Interviewer: The target is a T20D4.11-like domain-containing protein from Caenorhabditis briggsae, possibly just one domain of it, and the design is a 63-residue minibinder.

Target sequence: MRKINTTCTDFLKCATKFKCGRTRKDVEEINKAVTLCDFHAFHLSPGWLDCVEKLDTTCVREWDPFPDLEGTEEENTVKQKEACRNFFGKDNCMEKEMLDMCSLDLWEDIRKHYLATNKVIKACDFD

Starting design: RERREWKLRLIRMILRRIKELKDLFNSSRMRSILKSFGFKPYPFTEDDEDEDFRDLEAIFSRV

In silico complex, binder last:
Amino acid sequence: MRKINTTCTDFLKCATKFKCGRTRKDVEEINKAVTLCDFHAFHLSPGWLDCVEKLDTTCVREWDPFPDLEGTEEENTVKQKEACRNFFGKDNCMEKEMLDMCSLDLWEDIRKHYLATNKVIKACDFD
Amino acid sequence: RERREWKLRLIRMILRRIKELKDLFNSSRMRSILKSFGFKPYPFTEDDEDEDFRDLEAIFSRV
């Protein structure tokens, strides 16, 4: 994991400069890399790791916003559609649990990173 | 012993995002962009995947 961590760290330092004078496709690819690097770094952060150790409920055990899509196209579409309906757990239960067991700041970070990642991998259409 | 199955599911989801990120950095478009700024990304291979899983499992198990 050191190689991807180092690459992301170095890339993020210069990411804004990479966008200057670029086509829309280049900017989109840079933004996807920024988003995925940030998502990865977030899951290594002390705040996330401390929170996730406290979570041991049905809500978090069933939370699967980006499920593994190993089936047929039809099966994967159904799987992702269900995940999108419960993107932050059944009845938005992940928000309640993060606020109760962790913090508002961490919940806002989770919401931000997961929604941003959703946008770049185009998993759920939230409109 | 019972594993925390949801933590393993989360780890596998993170690994899928890492693979997408590695593919992105290995792409010709991204490599061209990075070369224009003098940044030389190290190529990623599939041999790193087991290491990444073990690293994440260790990190998530220690908190």

How does it sit?

Designer: The structures here are models, so every effect on binding is a prediction rather than a measurement. The binder uses three helices. The first runs along the target, with L10 against target W48, M13 against target F39, F66 and Y114, and L21 and F25 around target I4 and C37. The second covers target F11, F18 and I30, and the third reaches target M1 and L49. This design is our reference until a mutant outscores it.

Interviewer: What does F39→M do in the binder?

Designer: The predicted effect is neutral, so the reference stays. This loop phenylalanine lies against target D10 and F11. Methionine keeps both and adds C14, so a flexible hydrophobic chain seems an adequate substitute for the ring.

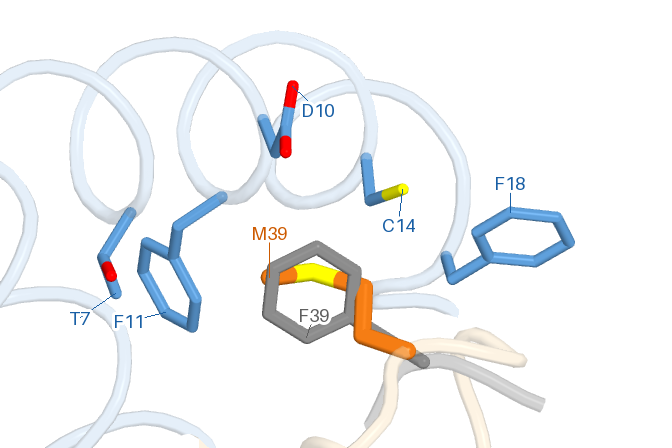
F39→M near target D10, F11 and C14, with the old side chain gray, the new one orange and target residues blue. Only one of the repeated predictions is pictured each time, with dashes for its possible hydrogen bonds; only those that persist from model to model count as bonds in the text.

Interviewer: And L24→A, in the first helix?

Designer: It is level by the score and is not kept. Leucine rests on target E29, K32 and A33, whereas alanine only grazes E29. Those contacts, largely with charged residues, appear to contribute little.

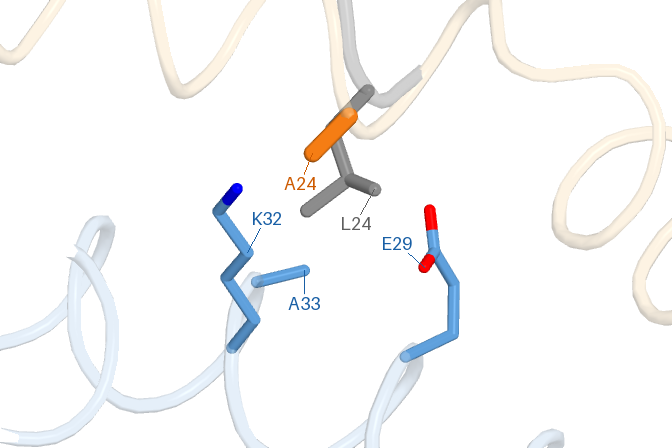
L24→A with target E29, K32 and A33.

Interviewer: What about L21→Y?

Designer: That change is predicted to diminish binding. Leucine sits among target I4, C8, A33, L36 and C37. Tyrosine keeps these and adds T7, but binder F25 loses target I4 and A33. A larger, more polar side chain probably crowds its neighbor in this nonpolar pocket.

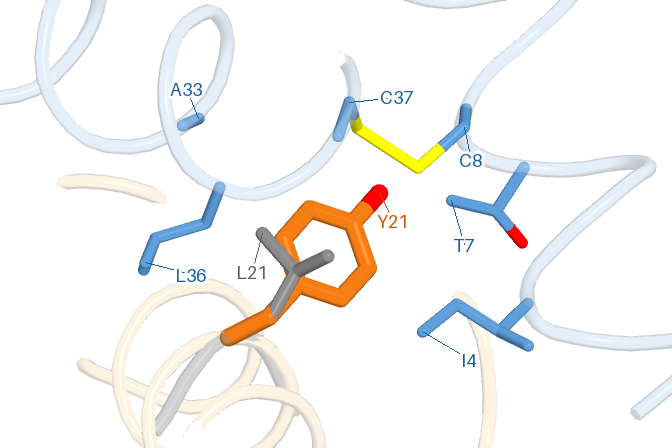
L21→Y among target I4, T7, C8, A33, L36 and C37.

Interviewer: How does F37→S fare, in the second helix?

Designer: Predicted binding is essentially unchanged. Phenylalanine touches target K17 and F18, and serine retains only F18. The ring looks dispensable in this design, but the reference stands.

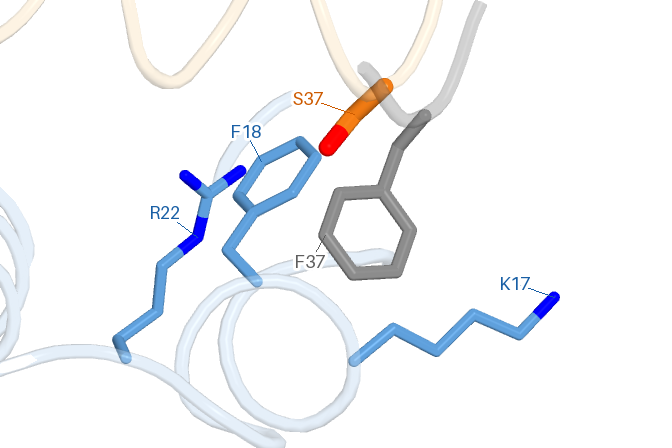
F37→S beside target K17, F18 and R22.

Interviewer: What happens with I14→L?

Designer: The score barely moves, and isoleucine stays. Both side chains lie against target H43 in the middle of the first helix, and leucine also reaches target F39. Either branching pattern seems to fit.

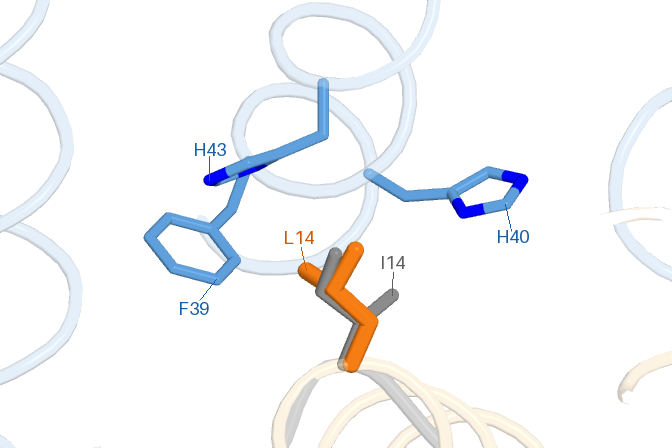
I14→L with target F39, H40 and H43.

Interviewer: And F37→I?

Designer: The predicted effect is negligible, so it is not adopted. Like serine, isoleucine holds target F18 and gives up K17. With aromatic, aliphatic and small polar residues scoring alike, the position appears tolerant.

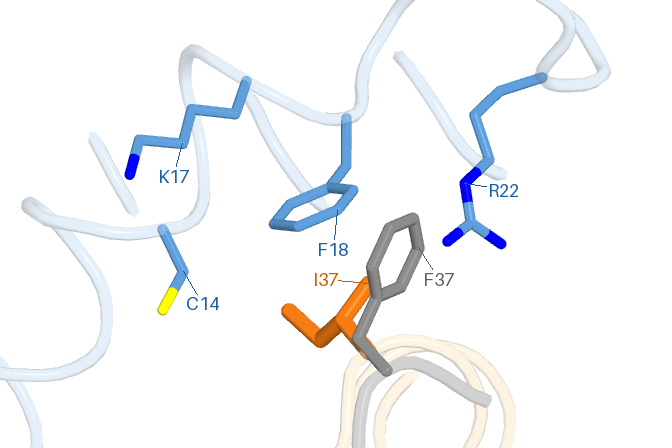
F37→I near target C14, K17, F18 and R22.

Interviewer: What comes of W6→A/R17→I/F44→Y/F60→Y?

Designer: This mutant is superior by the score and becomes the reference. In the third helix, Y60 keeps the contact with target L49 and adds hydrogen bonds to target W48 and the H43 backbone, which phenylalanine's side chain cannot make. I17 stays on target F39 but lets go of I121, removing a charge from a hydrophobic patch. A6 retains target V60 and R61 while losing V52, and Y44 gives up the loop's steady contact with target K3, I4 and T7 at that position. The new hydrogen bonds and the nonpolar I17 are plausible contributors, but no change is isolated.

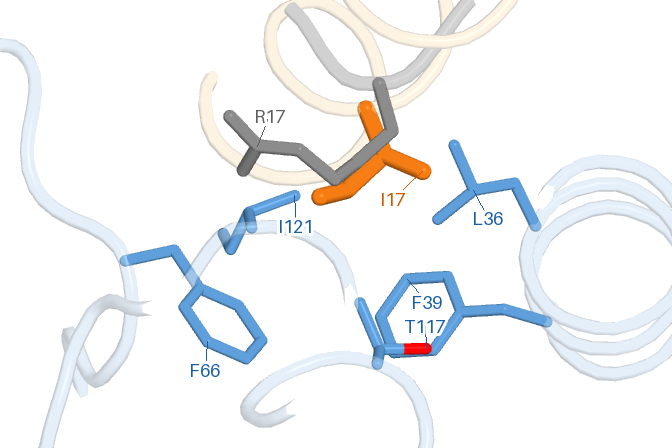
R17→I with target L36, F39, F66, T117 and I121.

Interviewer: From there, what about L10→F/S36→E/I59→V/Y60→M?

Designer: The predicted effect is strongly negative. M60 loses both of tyrosine's hydrogen bonds and scarcely reaches target L49, which V59 still touches. F10 trades target V60 for W48 and V52, and E36 turns a hydrogen bond with target R22 into a salt bridge. Losing the tyrosine may matter, though the bulkier F10 could also disturb the first helix's fit.

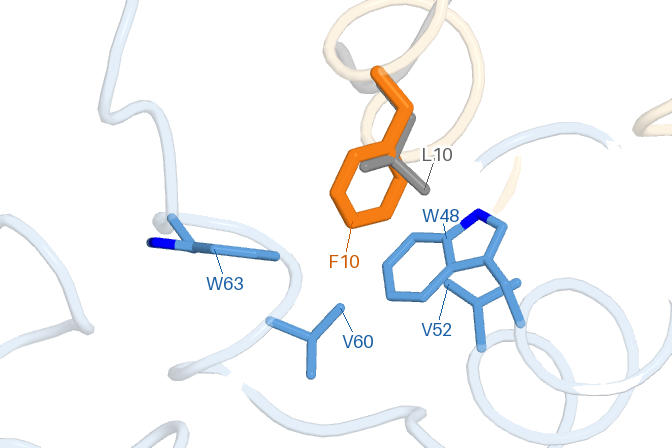
L10→F among target W48, V52, V60 and W63.

Interviewer: How about R3→Y/A6→Y/M30→R/I33→E?

Designer: It is inferior by the score. Y3 loses a hydrogen bond to the backbone of target E53, while Y6 gains bonds to the backbone of target V52 and L55. In the second helix, R30 abandons target F11 and E29, and E33 swaps contact with target D26 and I30 for a salt bridge to R22. Charging that hydrophobic face may cost more than the new polar bonds return.

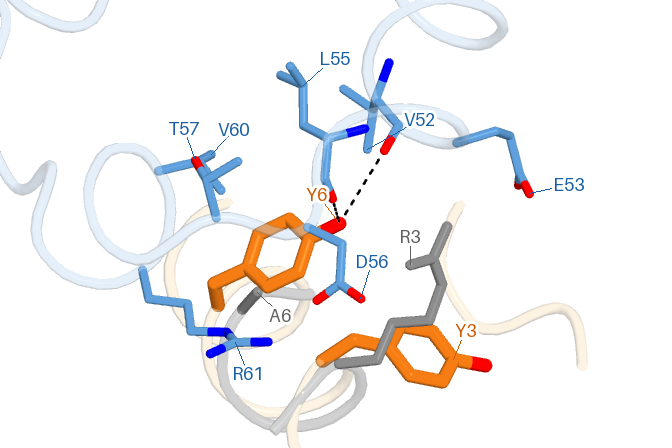
A6→Y/R3→Y near target V52, E53, L55, D56, V60 and R61.

Interviewer: And Y42→F, in the loop?

Designer: No real shift in binding is predicted. Tyrosine covers target K3, I4 and T7; phenylalanine keeps only T7, to which binder Y44 now hydrogen-bonds. That may compensate, and we keep Y42.

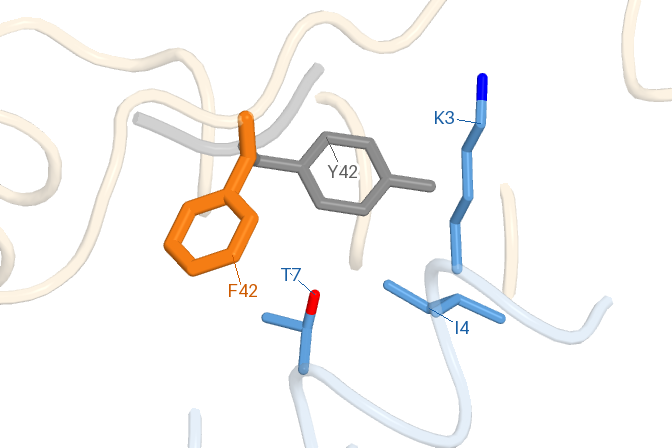
Y42→F with target K3, I4 and T7.

Interviewer: What does M13→Y/I14→S/I17→V/V63→M give?

Designer: These changes together are predicted to diminish binding. Y13 keeps target F39 and Y114 but exchanges F66 for W63 and P65, and S14 hardly reaches target H43. V17 adds target L36, and M63 stays on target V52 and E53. Binder R16 also loses its hydrogen bonds to the backbone of target F66 and P67, suggesting that this stretch of helix sits less well.

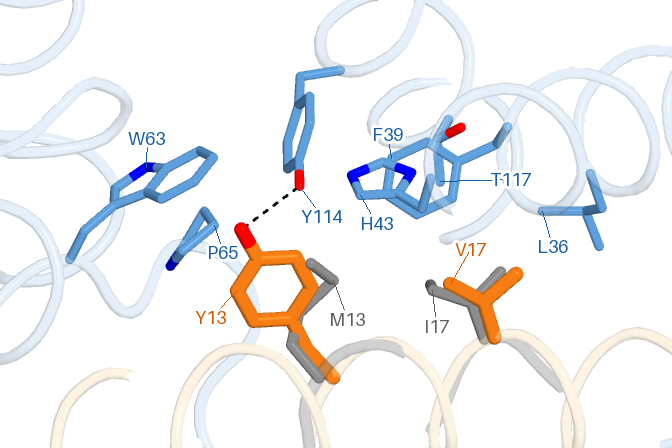
M13→Y/I17→V near target L36, F39, H43, W63, P65 and Y114.

Interviewer: What about E20→F?

Designer: It ties by the score, leaving the reference in place. Glutamate and phenylalanine both lean on target I121 in this part of the first helix, so the ring finds no additional partner.

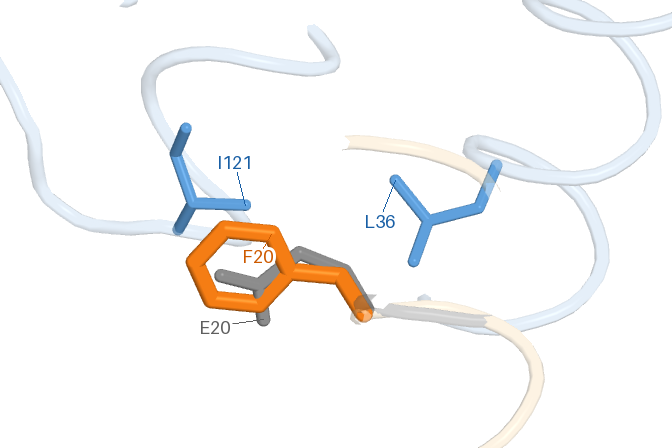
E20→F beside target L36 and I121.

Interviewer: And I33→S/Y42→H/T45→D/D52→Y?

Designer: This mutant is far inferior by the score. S33 loses isoleucine's packing against target R22, D26 and I30, leaving a backbone hydrogen bond to R22. H42 exchanges target I4 for T6 and bonds to T7 through its backbone, while position 45 stays out of steady contact. Y52 reaches target H40 but loses the hydrogen bond to the M1 backbone. Binder L21 and F25 also lose target C8 and I4, respectively. Several anchors seem to loosen at once, so no single change takes the blame.

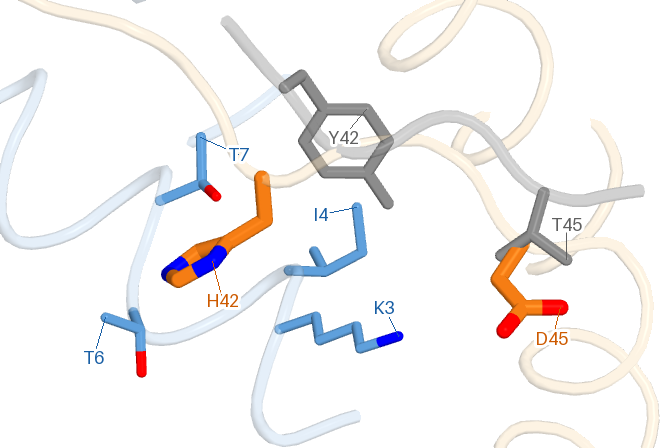
Y42→H/T45→D near target K3, I4, T6 and T7.

Interviewer: How does E5→D do?

Designer: The predicted effect is neutral, and E5 remains. Both acids touch target R61 near the start of the first helix, so the shorter chain apparently suffices.

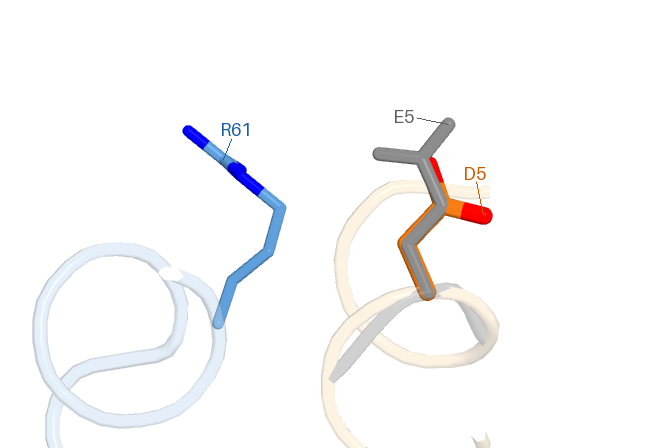
E5→D beside target R61.

Interviewer: What follows from R16→E/E20→Y/R29→E/S36→D?

Designer: Here the predicted effect is negative. E16 loses arginine's hydrogen bonds to the backbone of target F66 and P67. E29 escapes a like charge at target K25, but forfeits the salt bridge to target D26 and brings an acid near target E29. Y20 stays on target I121, and D36 pairs with target R22. The two charge reversals are the likeliest causes, though neither is tested alone.

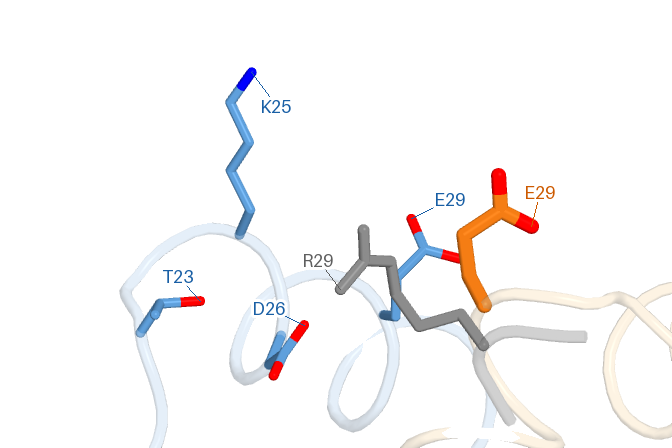
R29→E near target T23, K25, D26 and E29.

Interviewer: And A6→W/I11→V/L24→I/R62→G?

Designer: The score is about the same, so nothing carries forward. W6 regains target V52, position 11 has no steady contact either way, and I24 trades target E29 for L36. G62 drops the contact with target L49 and the salt bridges to D50 and E53. These differences may be small or may offset one another.

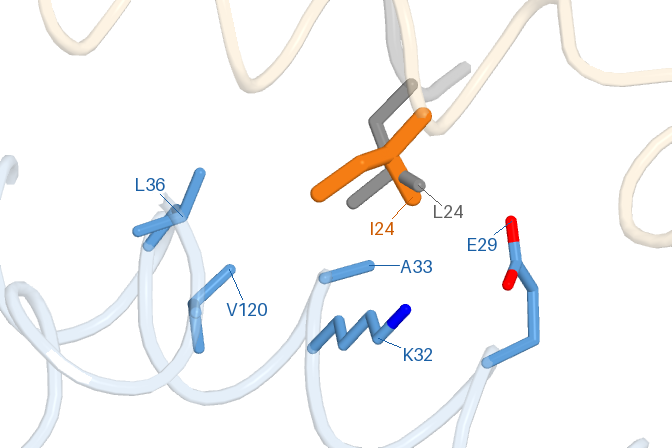
L24→I with target E29, K32, A33, L36 and V120.

Interviewer: What does F39→M do on the current reference?

Designer: It is predicted to boost binding, and the mutant becomes the reference. In this background, phenylalanine touches target D10, C14 and F18, whereas methionine lies against T7, D10 and F11. Binder F37 also gains target F11 while releasing K17, and binder F25 gains target C8. The flexible chain may let its neighbors settle more closely. Since the same change is neutral in the starting design, its value evidently depends on context.

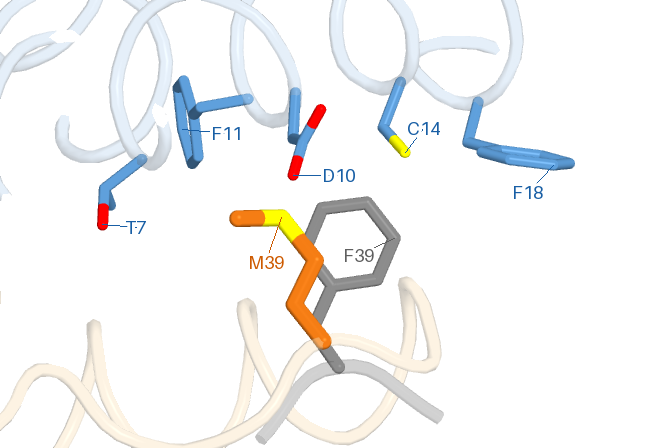
F39→M with target T7, D10, F11, C14 and F18.

Interviewer: Which design is best overall?

Designer: The one carrying W6→A/R17→I/F39→M/F44→Y/F60→Y. It is far superior to the start by the score, and its interface is modeled with confidence.

Final design: RERREAKLRLIRMILRIIKELKDLFNSSRMRSILKSFGMKPYPYTEDDEDEDFRDLEAIYSRV

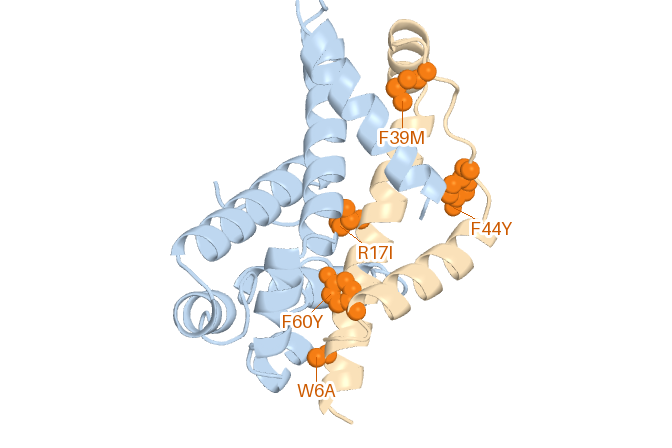
The final complex, with the target pale blue, the binder pale orange and side chains that differ from the start as orange spheres.

Interviewer: So what does this target want from a binder?

Designer: The predictions favor a continuous hydrophobic face on the first helix: L10 against target V60 and W63, M13, I14 and I17 around target F39, H43 and F66, and L21 and F25 around target I4, C8 and C37. They also favor nonpolar M30 and I33 over target F11 and I30 and, in this background, methionine at binder position 39.

Around that core, the best model uses R16 to bond to the target's F66 and P67 backbone, R29 to pair with target D26, D52 to hold the target's M1 backbone, and Y60 to bond to target H43 and W48. Support for these comes from combined changes, so their individual worth is uncertain. Binder positions 5, 20, 24 and 37 tolerate the single changes tried.

The predictions argue most directly against tyrosine at position 21. More tentatively, they disfavor polar or charged residues at 14, 30 and 33, acids replacing R16 and R29, and losing Y60. A new salt bridge to target R22 does not rescue any mutant that forms one.